# Side-chain changes in a minibinder against a YbjN domain-containing protein

The target was a YbjN domain-containing protein from Exiguobacterium.

Target sequence: MDQDRNSKDTNDNKVTPINQNSQPETNENGVTAVQQQYLEEFQAFLVEKGIPMEARENETHVFFMTQEKTPSGAEPMMMIVFSKTATDVELFARTITHVPDGVEDLPILNAINDFNQEFKYFRVVLDSDRDVTIASTIDLDHGFNPAAIFGHSVMMFQASDEVFAYLTKLYDQVQ

Starting binder sequence: MRIVSREPISDNVIATLVAVTNPDGDEVLFFLLVEDRDDGYKYAYLYEVKDGELTLLWSERSRNR

All structures and outcomes below are a model's predictions about the interface, and none was measured in a laboratory.

Variant 1. Val20→Phe/Glu60→Val was predicted to stabilize the complex greatly. On the binder's second strand, Phe20 kept valine's contacts with target Ile51 and Pro52 and also reached Phe150. On the fifth strand, Val60 still lay against target Tyr121 but gave up glutamate's hydrogen bond to His152. Fuller coverage of a nonpolar patch may explain the gain, although neither change was tested alone. This variant became the running best.

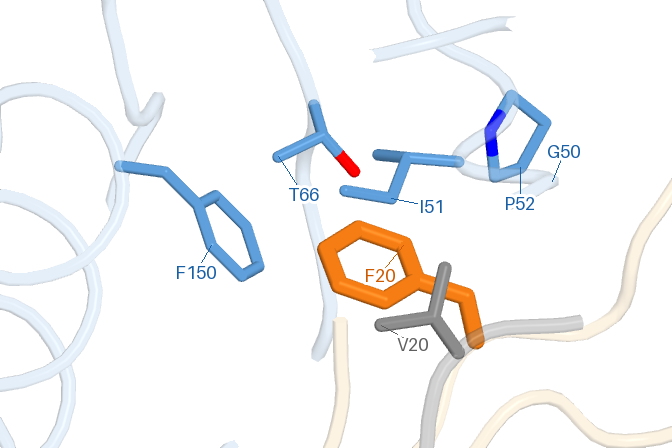
Val20→Phe near target Ile51, Pro52 and Phe150, with the old side chain in gray, the new one in orange and target residues in blue. The close-ups each come from a single predicted structure, whose polar contacts are dashed; the description keeps to bonds found in a majority of the models.

Variant 2. With Asn64→Asp, computed binding went down. This loop position had made no steady contact, and the aspartate only grazed target Glu118 and Lys120. The salt bridge from binder Lys42 to target Glu118 disappeared, as did the contact of binder Arg65 with target Gln117. A new negative charge near Glu118 may have been unfavorable in this setting.

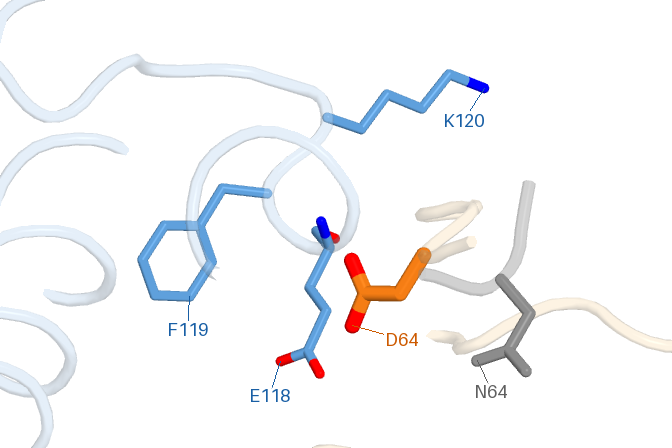
Asn64→Asp beside target Glu118, Phe119 and Lys120.

Variant 3. Phe30→Tyr was expected to hurt considerably. On the third strand, phenylalanine had rested against target Ile51 and Phe150. Tyrosine kept the Phe150 contact and hydrogen-bonded to the backbone of target Lys49, but left Ile51, and the binder's salt bridge to Glu118 was lost. Accommodating the hydroxyl probably displaced the ring from a good nonpolar fit.

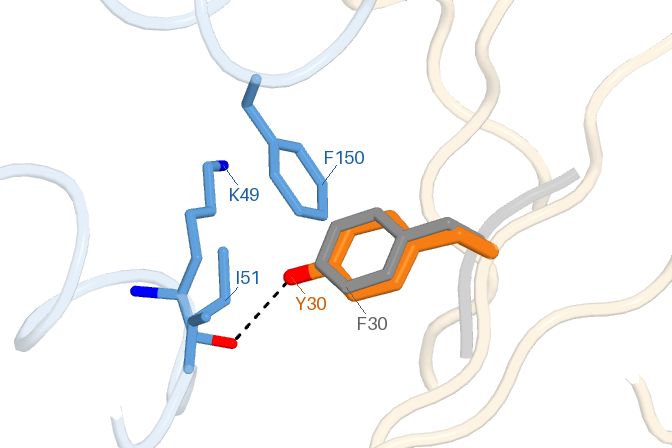
Phe30→Tyr among target Lys49, Ile51 and Phe150.

Variant 4. The Arg63→Gln variant was predicted to bind worse. This fifth-strand arginine had only brushed target Lys120, and glutamine was similarly marginal beside Glu118 and Lys120. The change removed a positive charge, but the contacts did not explain the decline.

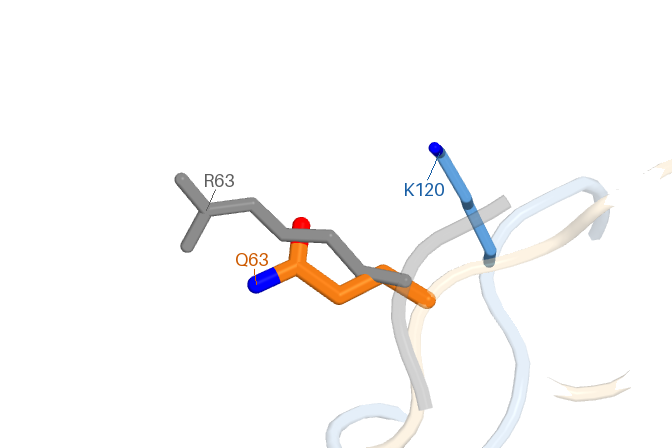
Arg63→Gln near target Lys120.

Variant 5. Glu48→Lys/Arg65→His was predicted to destabilize the complex. On the fourth strand, Lys48 still touched target Lys49, but two like charges replaced the salt bridge that glutamate had made. At the binder's C-terminus, histidine lost arginine's contact with target Gln117. Either loss could have contributed.

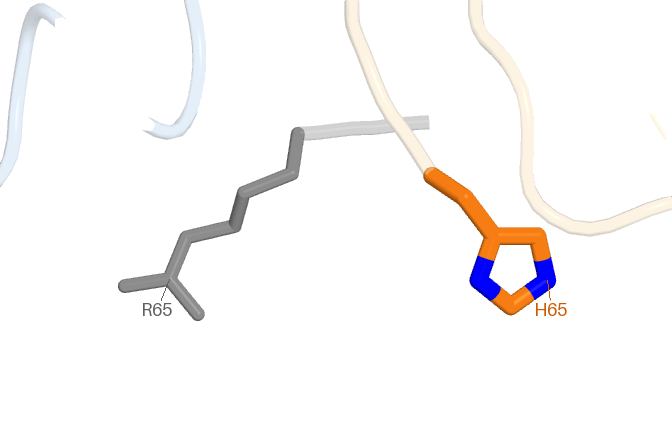
Arg65→His, with the old binder laid onto the new pose and no target residue close enough to draw.

Variant 6. Computed binding fell with Asn22→Phe/Pro23→Met/Val60→Ile. In the loop after the second strand, Phe22 lay against target Gly50, Ile51 and Pro52, more extensively than asparagine had, while Met23 lost proline's light touch on Pro52. Ile60 met target Tyr121 as valine had. Binder Met1 lost its hold on target Thr66 and Val154, so the added nonpolar contact may have come at the cost of fit elsewhere.

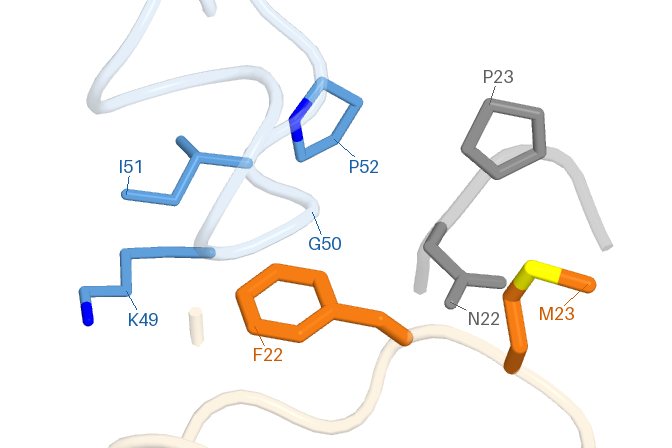
Asn22→Phe and Pro23→Met near target Gly50, Ile51 and Pro52.

Variant 7. Arg6→Lys/Phe20→Tyr/Phe30→Leu was predicted to bind far worse, and the model could not place the binder reliably. First-strand Arg6 had touched target Gln158 and formed a salt bridge with Glu162, while both phenylalanines had covered target Ile51 and Phe150. Adding a hydroxyl to one ring and removing the other plausibly spoiled that patch, though the shorter lysine may also have mattered.

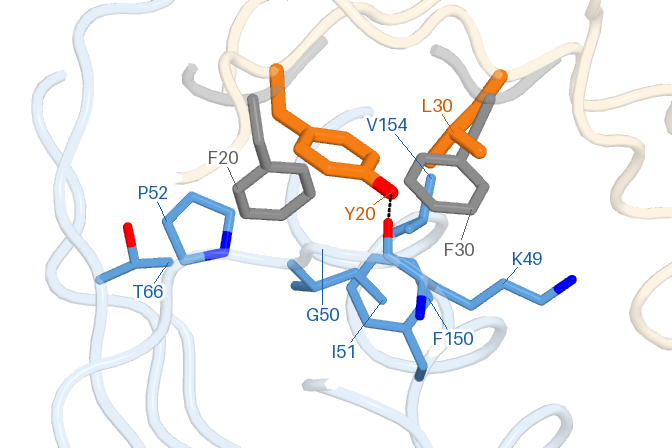
Phe20→Tyr and Phe30→Leu near target Ile51, Pro52, Phe150 and Val154.

Variant 8. For Phe30→Tyr/Arg61→Lys/Ser62→Val, computed binding dropped sharply, and no dependable arrangement of the complex emerged. Fifth-strand Arg61 and Ser62 had made backbone hydrogen bonds to target Tyr121, and Phe30 had met target Ile51 and Phe150. Tyr30 was the likeliest cause, given its large predicted cost alone in variant 3.

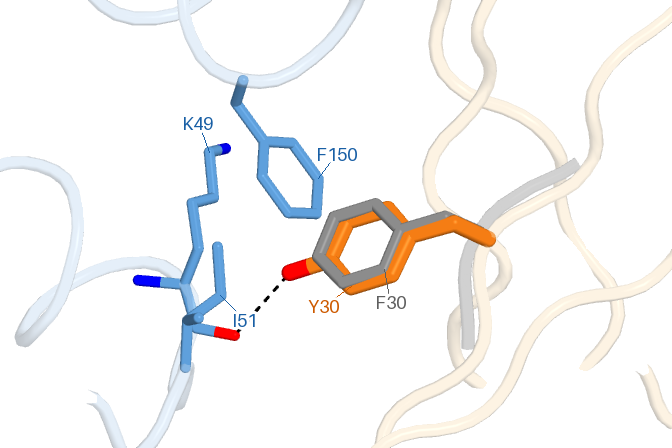
Phe30→Tyr beside target Lys49, Ile51 and Phe150.

Variant 9. Ser62→Val by itself was expected to help. Serine had lain against target Lys120 and Tyr121, with a backbone hydrogen bond to the latter, whereas valine met target Met155. Valine favors strands and offers a nonpolar surface, which may have outweighed a new close approach between the positive charges of binder Arg61 and target Lys120. The change was carried into the running best.

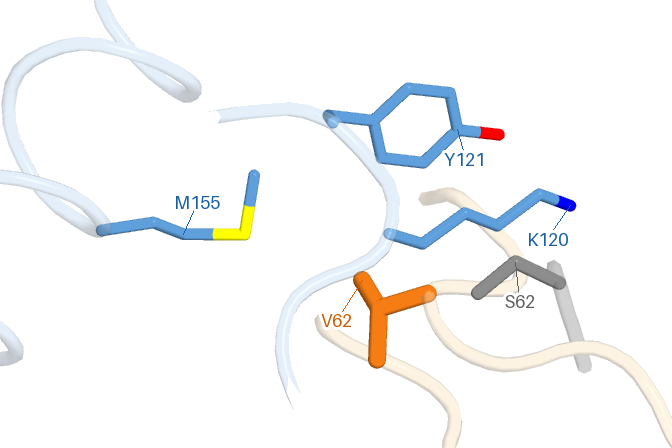
Ser62→Val near target Lys120, Tyr121 and Met155.

Variant 10. Phe30→Asn/Leu32→Val/Glu48→Asp was predicted to destabilize the complex severely, leaving the binder's position uncertain. Phe30 had covered target Ile51 and Phe150, Leu32 had met Val154 and Met155, and Glu48 had paired with Lys49. All three replacements were smaller, and asparagine was also polar, so lost reach and lost nonpolar surface were plausible causes.

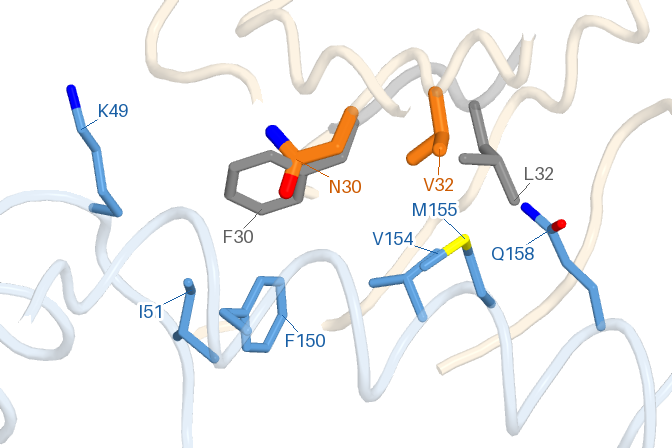
Leu32→Val and Phe30→Asn facing target Ile51, Phe150, Val154 and Met155.

Variant 11. Ile14→Thr/Asp36→Asn lowered computed binding. These positions, on the second and third strands, made no steady target contact before or after. Target Gln158 exchanged binder Thr16 for Leu32 as a neighbor, a small rearrangement that offered no clear explanation.

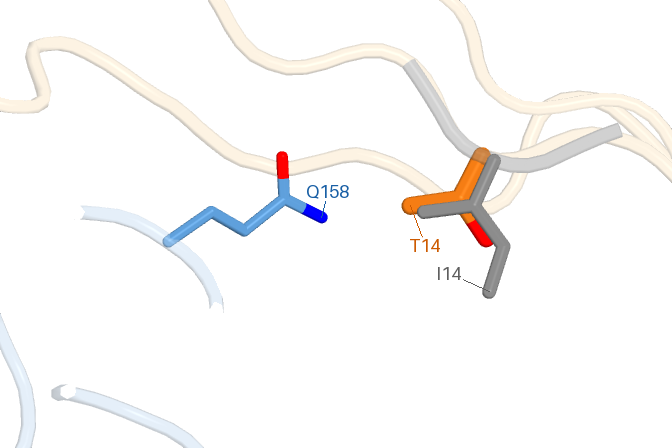
Ile14→Thr, shown with target Gln158.

Variant 12. Glu35→Ser was expected to hurt. Neither side chain at this third-strand position engaged the target steadily. Binder Met1 lost contact with target Met78, but any effect of the change appeared to be indirect.

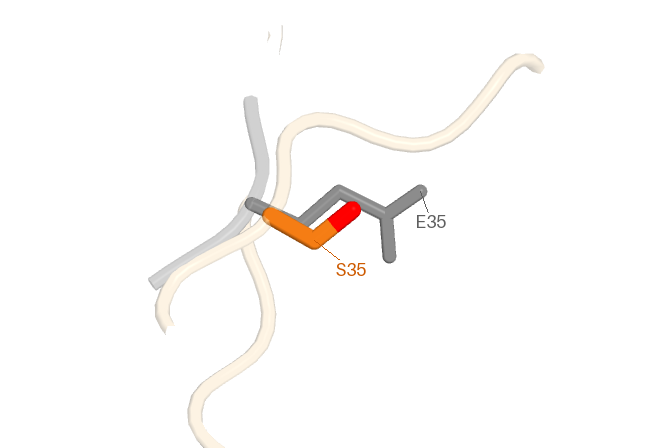
Glu35→Ser, with no target residue near enough to be shown.

Variant 13. The Ile14→Thr/Asp38→Lys/Asn64→Asp variant was predicted to bind better. Position 14 and loop position 38 remained without steady contacts, and Asp64 only grazed target Glu118, whereas Asn64 had by then been hydrogen-bonding to Lys120. Binder Ile3 gained target Gln158 and Asp161, Arg6 gained a hydrogen bond to the Gln158 backbone, and Met1 let go of Thr66 and Met78. Thr14 and Asp64 had each appeared in unfavorable variants, but Lys38 was never tested alone and the background had changed, so credit could not be assigned. All three changes entered the running best.

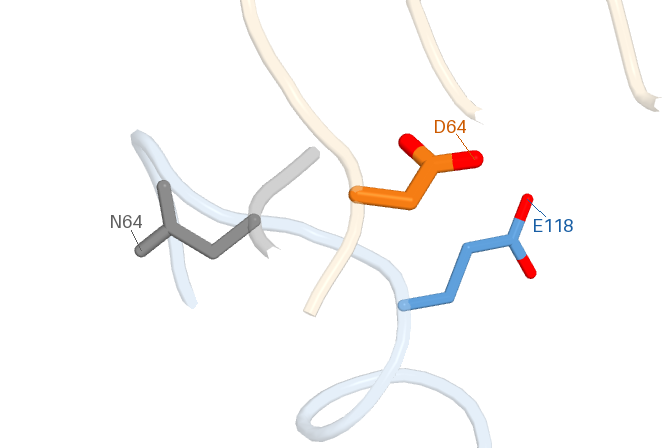
Asn64→Asp near target Glu118, with the old binder laid onto the new pose.

Variant 14. With Phe20→Met/Leu46→Ile, computed binding went down steeply and the model settled on no reliable placement. In the running best, Phe20 lay against target Phe150 and Val154, and fourth-strand Leu46 against Ala147 and Phe150. Both replacements were nonpolar, suggesting that this helical surface required a particular shape as well as hydrophobicity.

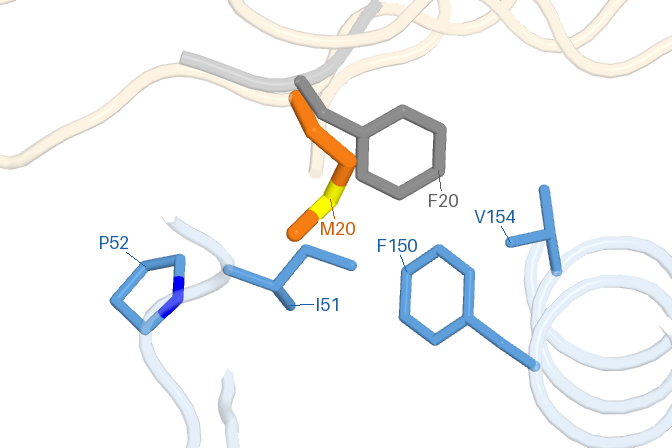
Phe20→Met near target Ile51, Pro52, Phe150 and Val154.

Variant 15. Thr21→Leu was predicted to destabilize the complex. This second-strand threonine had been at the fringe of target Pro52, and leucine only skimmed Gly50 and Pro52. Binder Ala44 gained a contact with target Met155, and nothing in the contacts accounted for the decline.

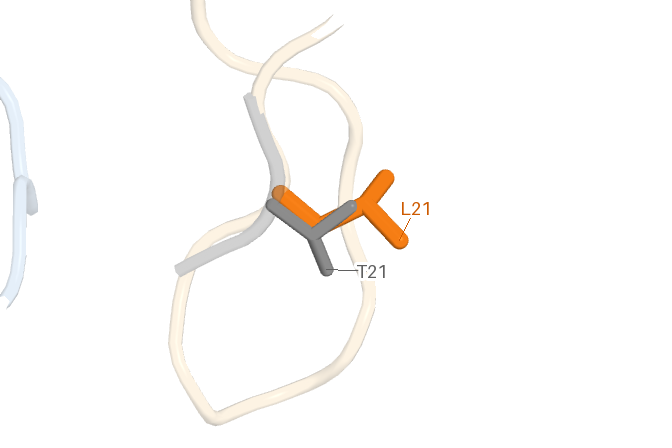
Thr21→Leu, with no target residue close enough to draw.

Variant 16. Glu48→Ala/Arg65→Leu was expected to hurt. Alanine abolished the salt bridge with target Lys49, and leucine traded arginine's contact with target Gln117 for a glancing one with Glu118. Binder Arg6 also lost its hydrogen bonds to target Gln158. The result echoed variant 5, but again the two positions changed together and their effects could not be separated.

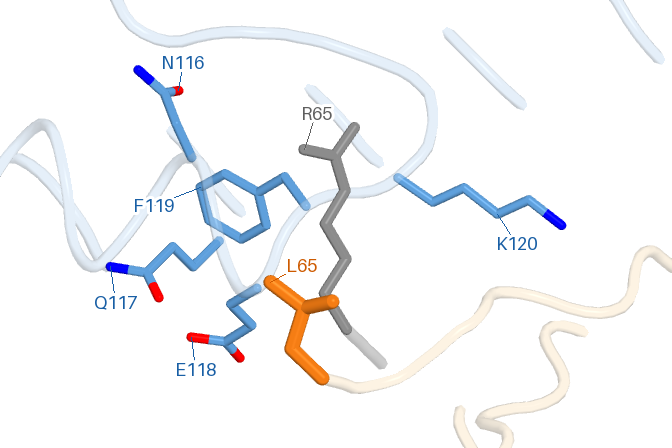
Arg65→Leu near target Gln117, Glu118 and Lys120.

Variant 17. Phe31→Met/Leu46→Asn/Trp58→Tyr was predicted to bind much worse, with no trustworthy model of the complex. In the running best, third-strand Phe31 covered target Val154 and Met155, Leu46 met Ala147 and Phe150, and fifth-strand Trp58 spanned Ala147, Ala148, Gly151 and His152. Alanine and glycine leave room on a helix for a broad ring, so a smaller ring and a polar neighbor probably filled that space poorly.

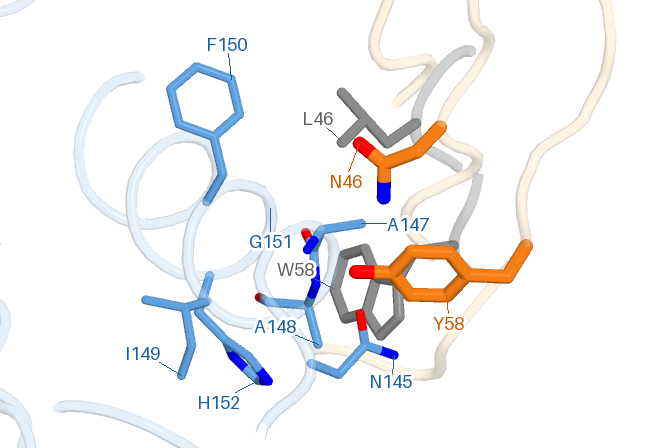
Trp58→Tyr and Leu46→Asn near target Ala147, Phe150, Gly151 and His152, with the variant laid onto the earlier design's pose.

Variant 18. Arg2→Trp/Leu33→Ile caused a large fall in computed binding. First-strand Arg2 had only brushed target Phe157, whereas tryptophan contacted Thr66, Glu68, Met78, Phe150, Val154 and Phe157. Third-strand Ile33 kept leucine's contact with target Gln158. However, binder Met1 and Ile3 left Phe157, and Val4 took Ile3's place against Pro71 and Phe157. The bulky ring may have pushed the strand into a less favorable position despite its own extensive contacts.

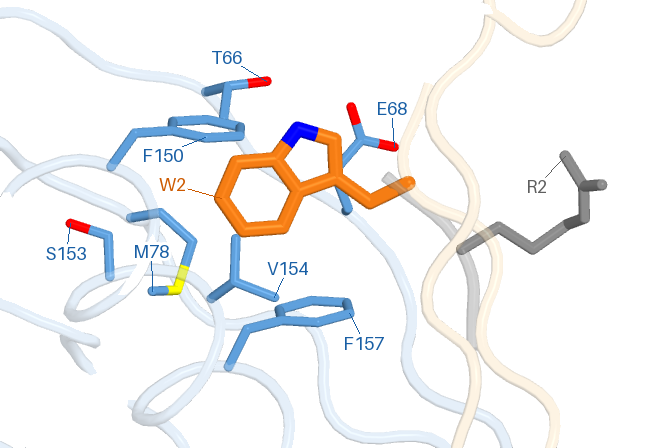
Arg2→Trp among target Thr66, Glu68, Met78, Phe150, Val154 and Phe157.

Variant 19. Leu29→Ile/Leu46→Ala was expected to hurt greatly, and the binder could not be positioned with confidence. Third-strand Leu29 had lain against target Ile51 and Phe150, and Leu46 against Ala147 and Phe150. Truncation to alanine and the altered branching of isoleucine probably loosened the fit around Phe150.

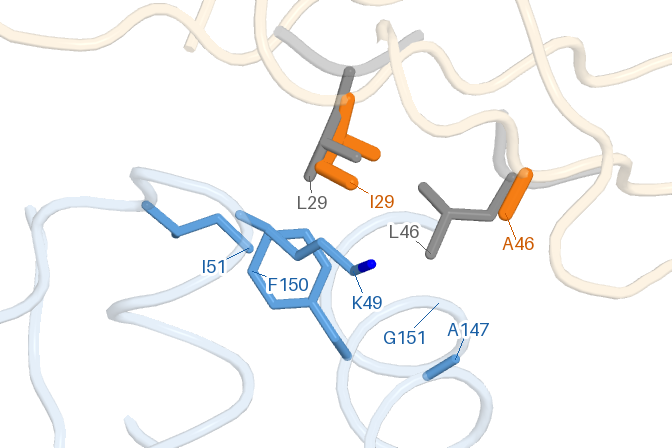
Leu29→Ile and Leu46→Ala near target Ile51, Ala147 and Phe150, with the variant laid onto the earlier design's pose.

The best design overall was variant 13, which carried Ile14→Thr/Val20→Phe/Asp38→Lys/Glu60→Val/Ser62→Val/Asn64→Asp. It was predicted to bind far better than the starting design, and its interface was modelled with confidence.

Final binder sequence: MRIVSREPISDNVTATLVAFTNPDGDEVLFFLLVEDRKDGYKYAYLYEVKDGELTLLWSVRVRDR

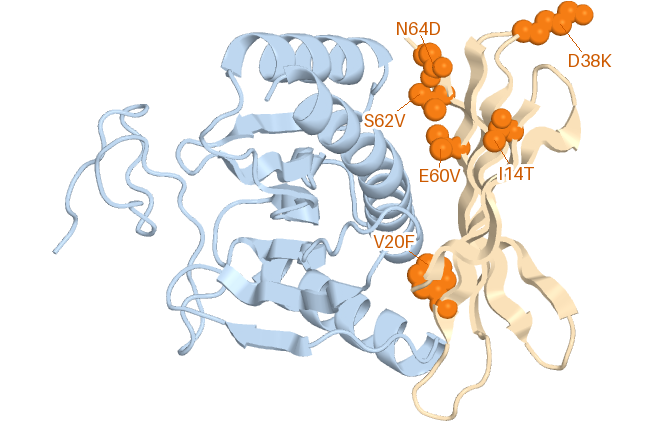
The whole final complex, with the target in pale blue, the binder in pale orange and side chains that differ from the start as orange spheres.

The predictions favored a closely fitted nonpolar sheet over the target helix bearing Ala147, Phe150, Gly151, Val154 and Met155, extending to Ile51. In the final model, this core comprised aromatic rings at binder positions 20, 31 and 58, leucines at 29 and 46, and Val18. Leu29 and Phe31 held contacts that Phe30 and Leu32 had made in earlier models, so the alignment of that strand was less certain than its need for nonpolar side chains.

Around the core, the predictions favored valines at binder positions 60 and 62 near target Tyr121, and Ile3 against target Pro71 and Phe157. They also favored retaining complementary charges: binder Arg6 with target Asp161, Lys42 with Glu118, and Glu48 with Lys49. They disfavored tyrosine at binder position 30, and variants that shrank, reshaped or added polarity to the core, including every one that replaced Leu46. Variants with bulkier residues at binder positions 2, 21 or 22 also had lower computed binding, even where they added contacts.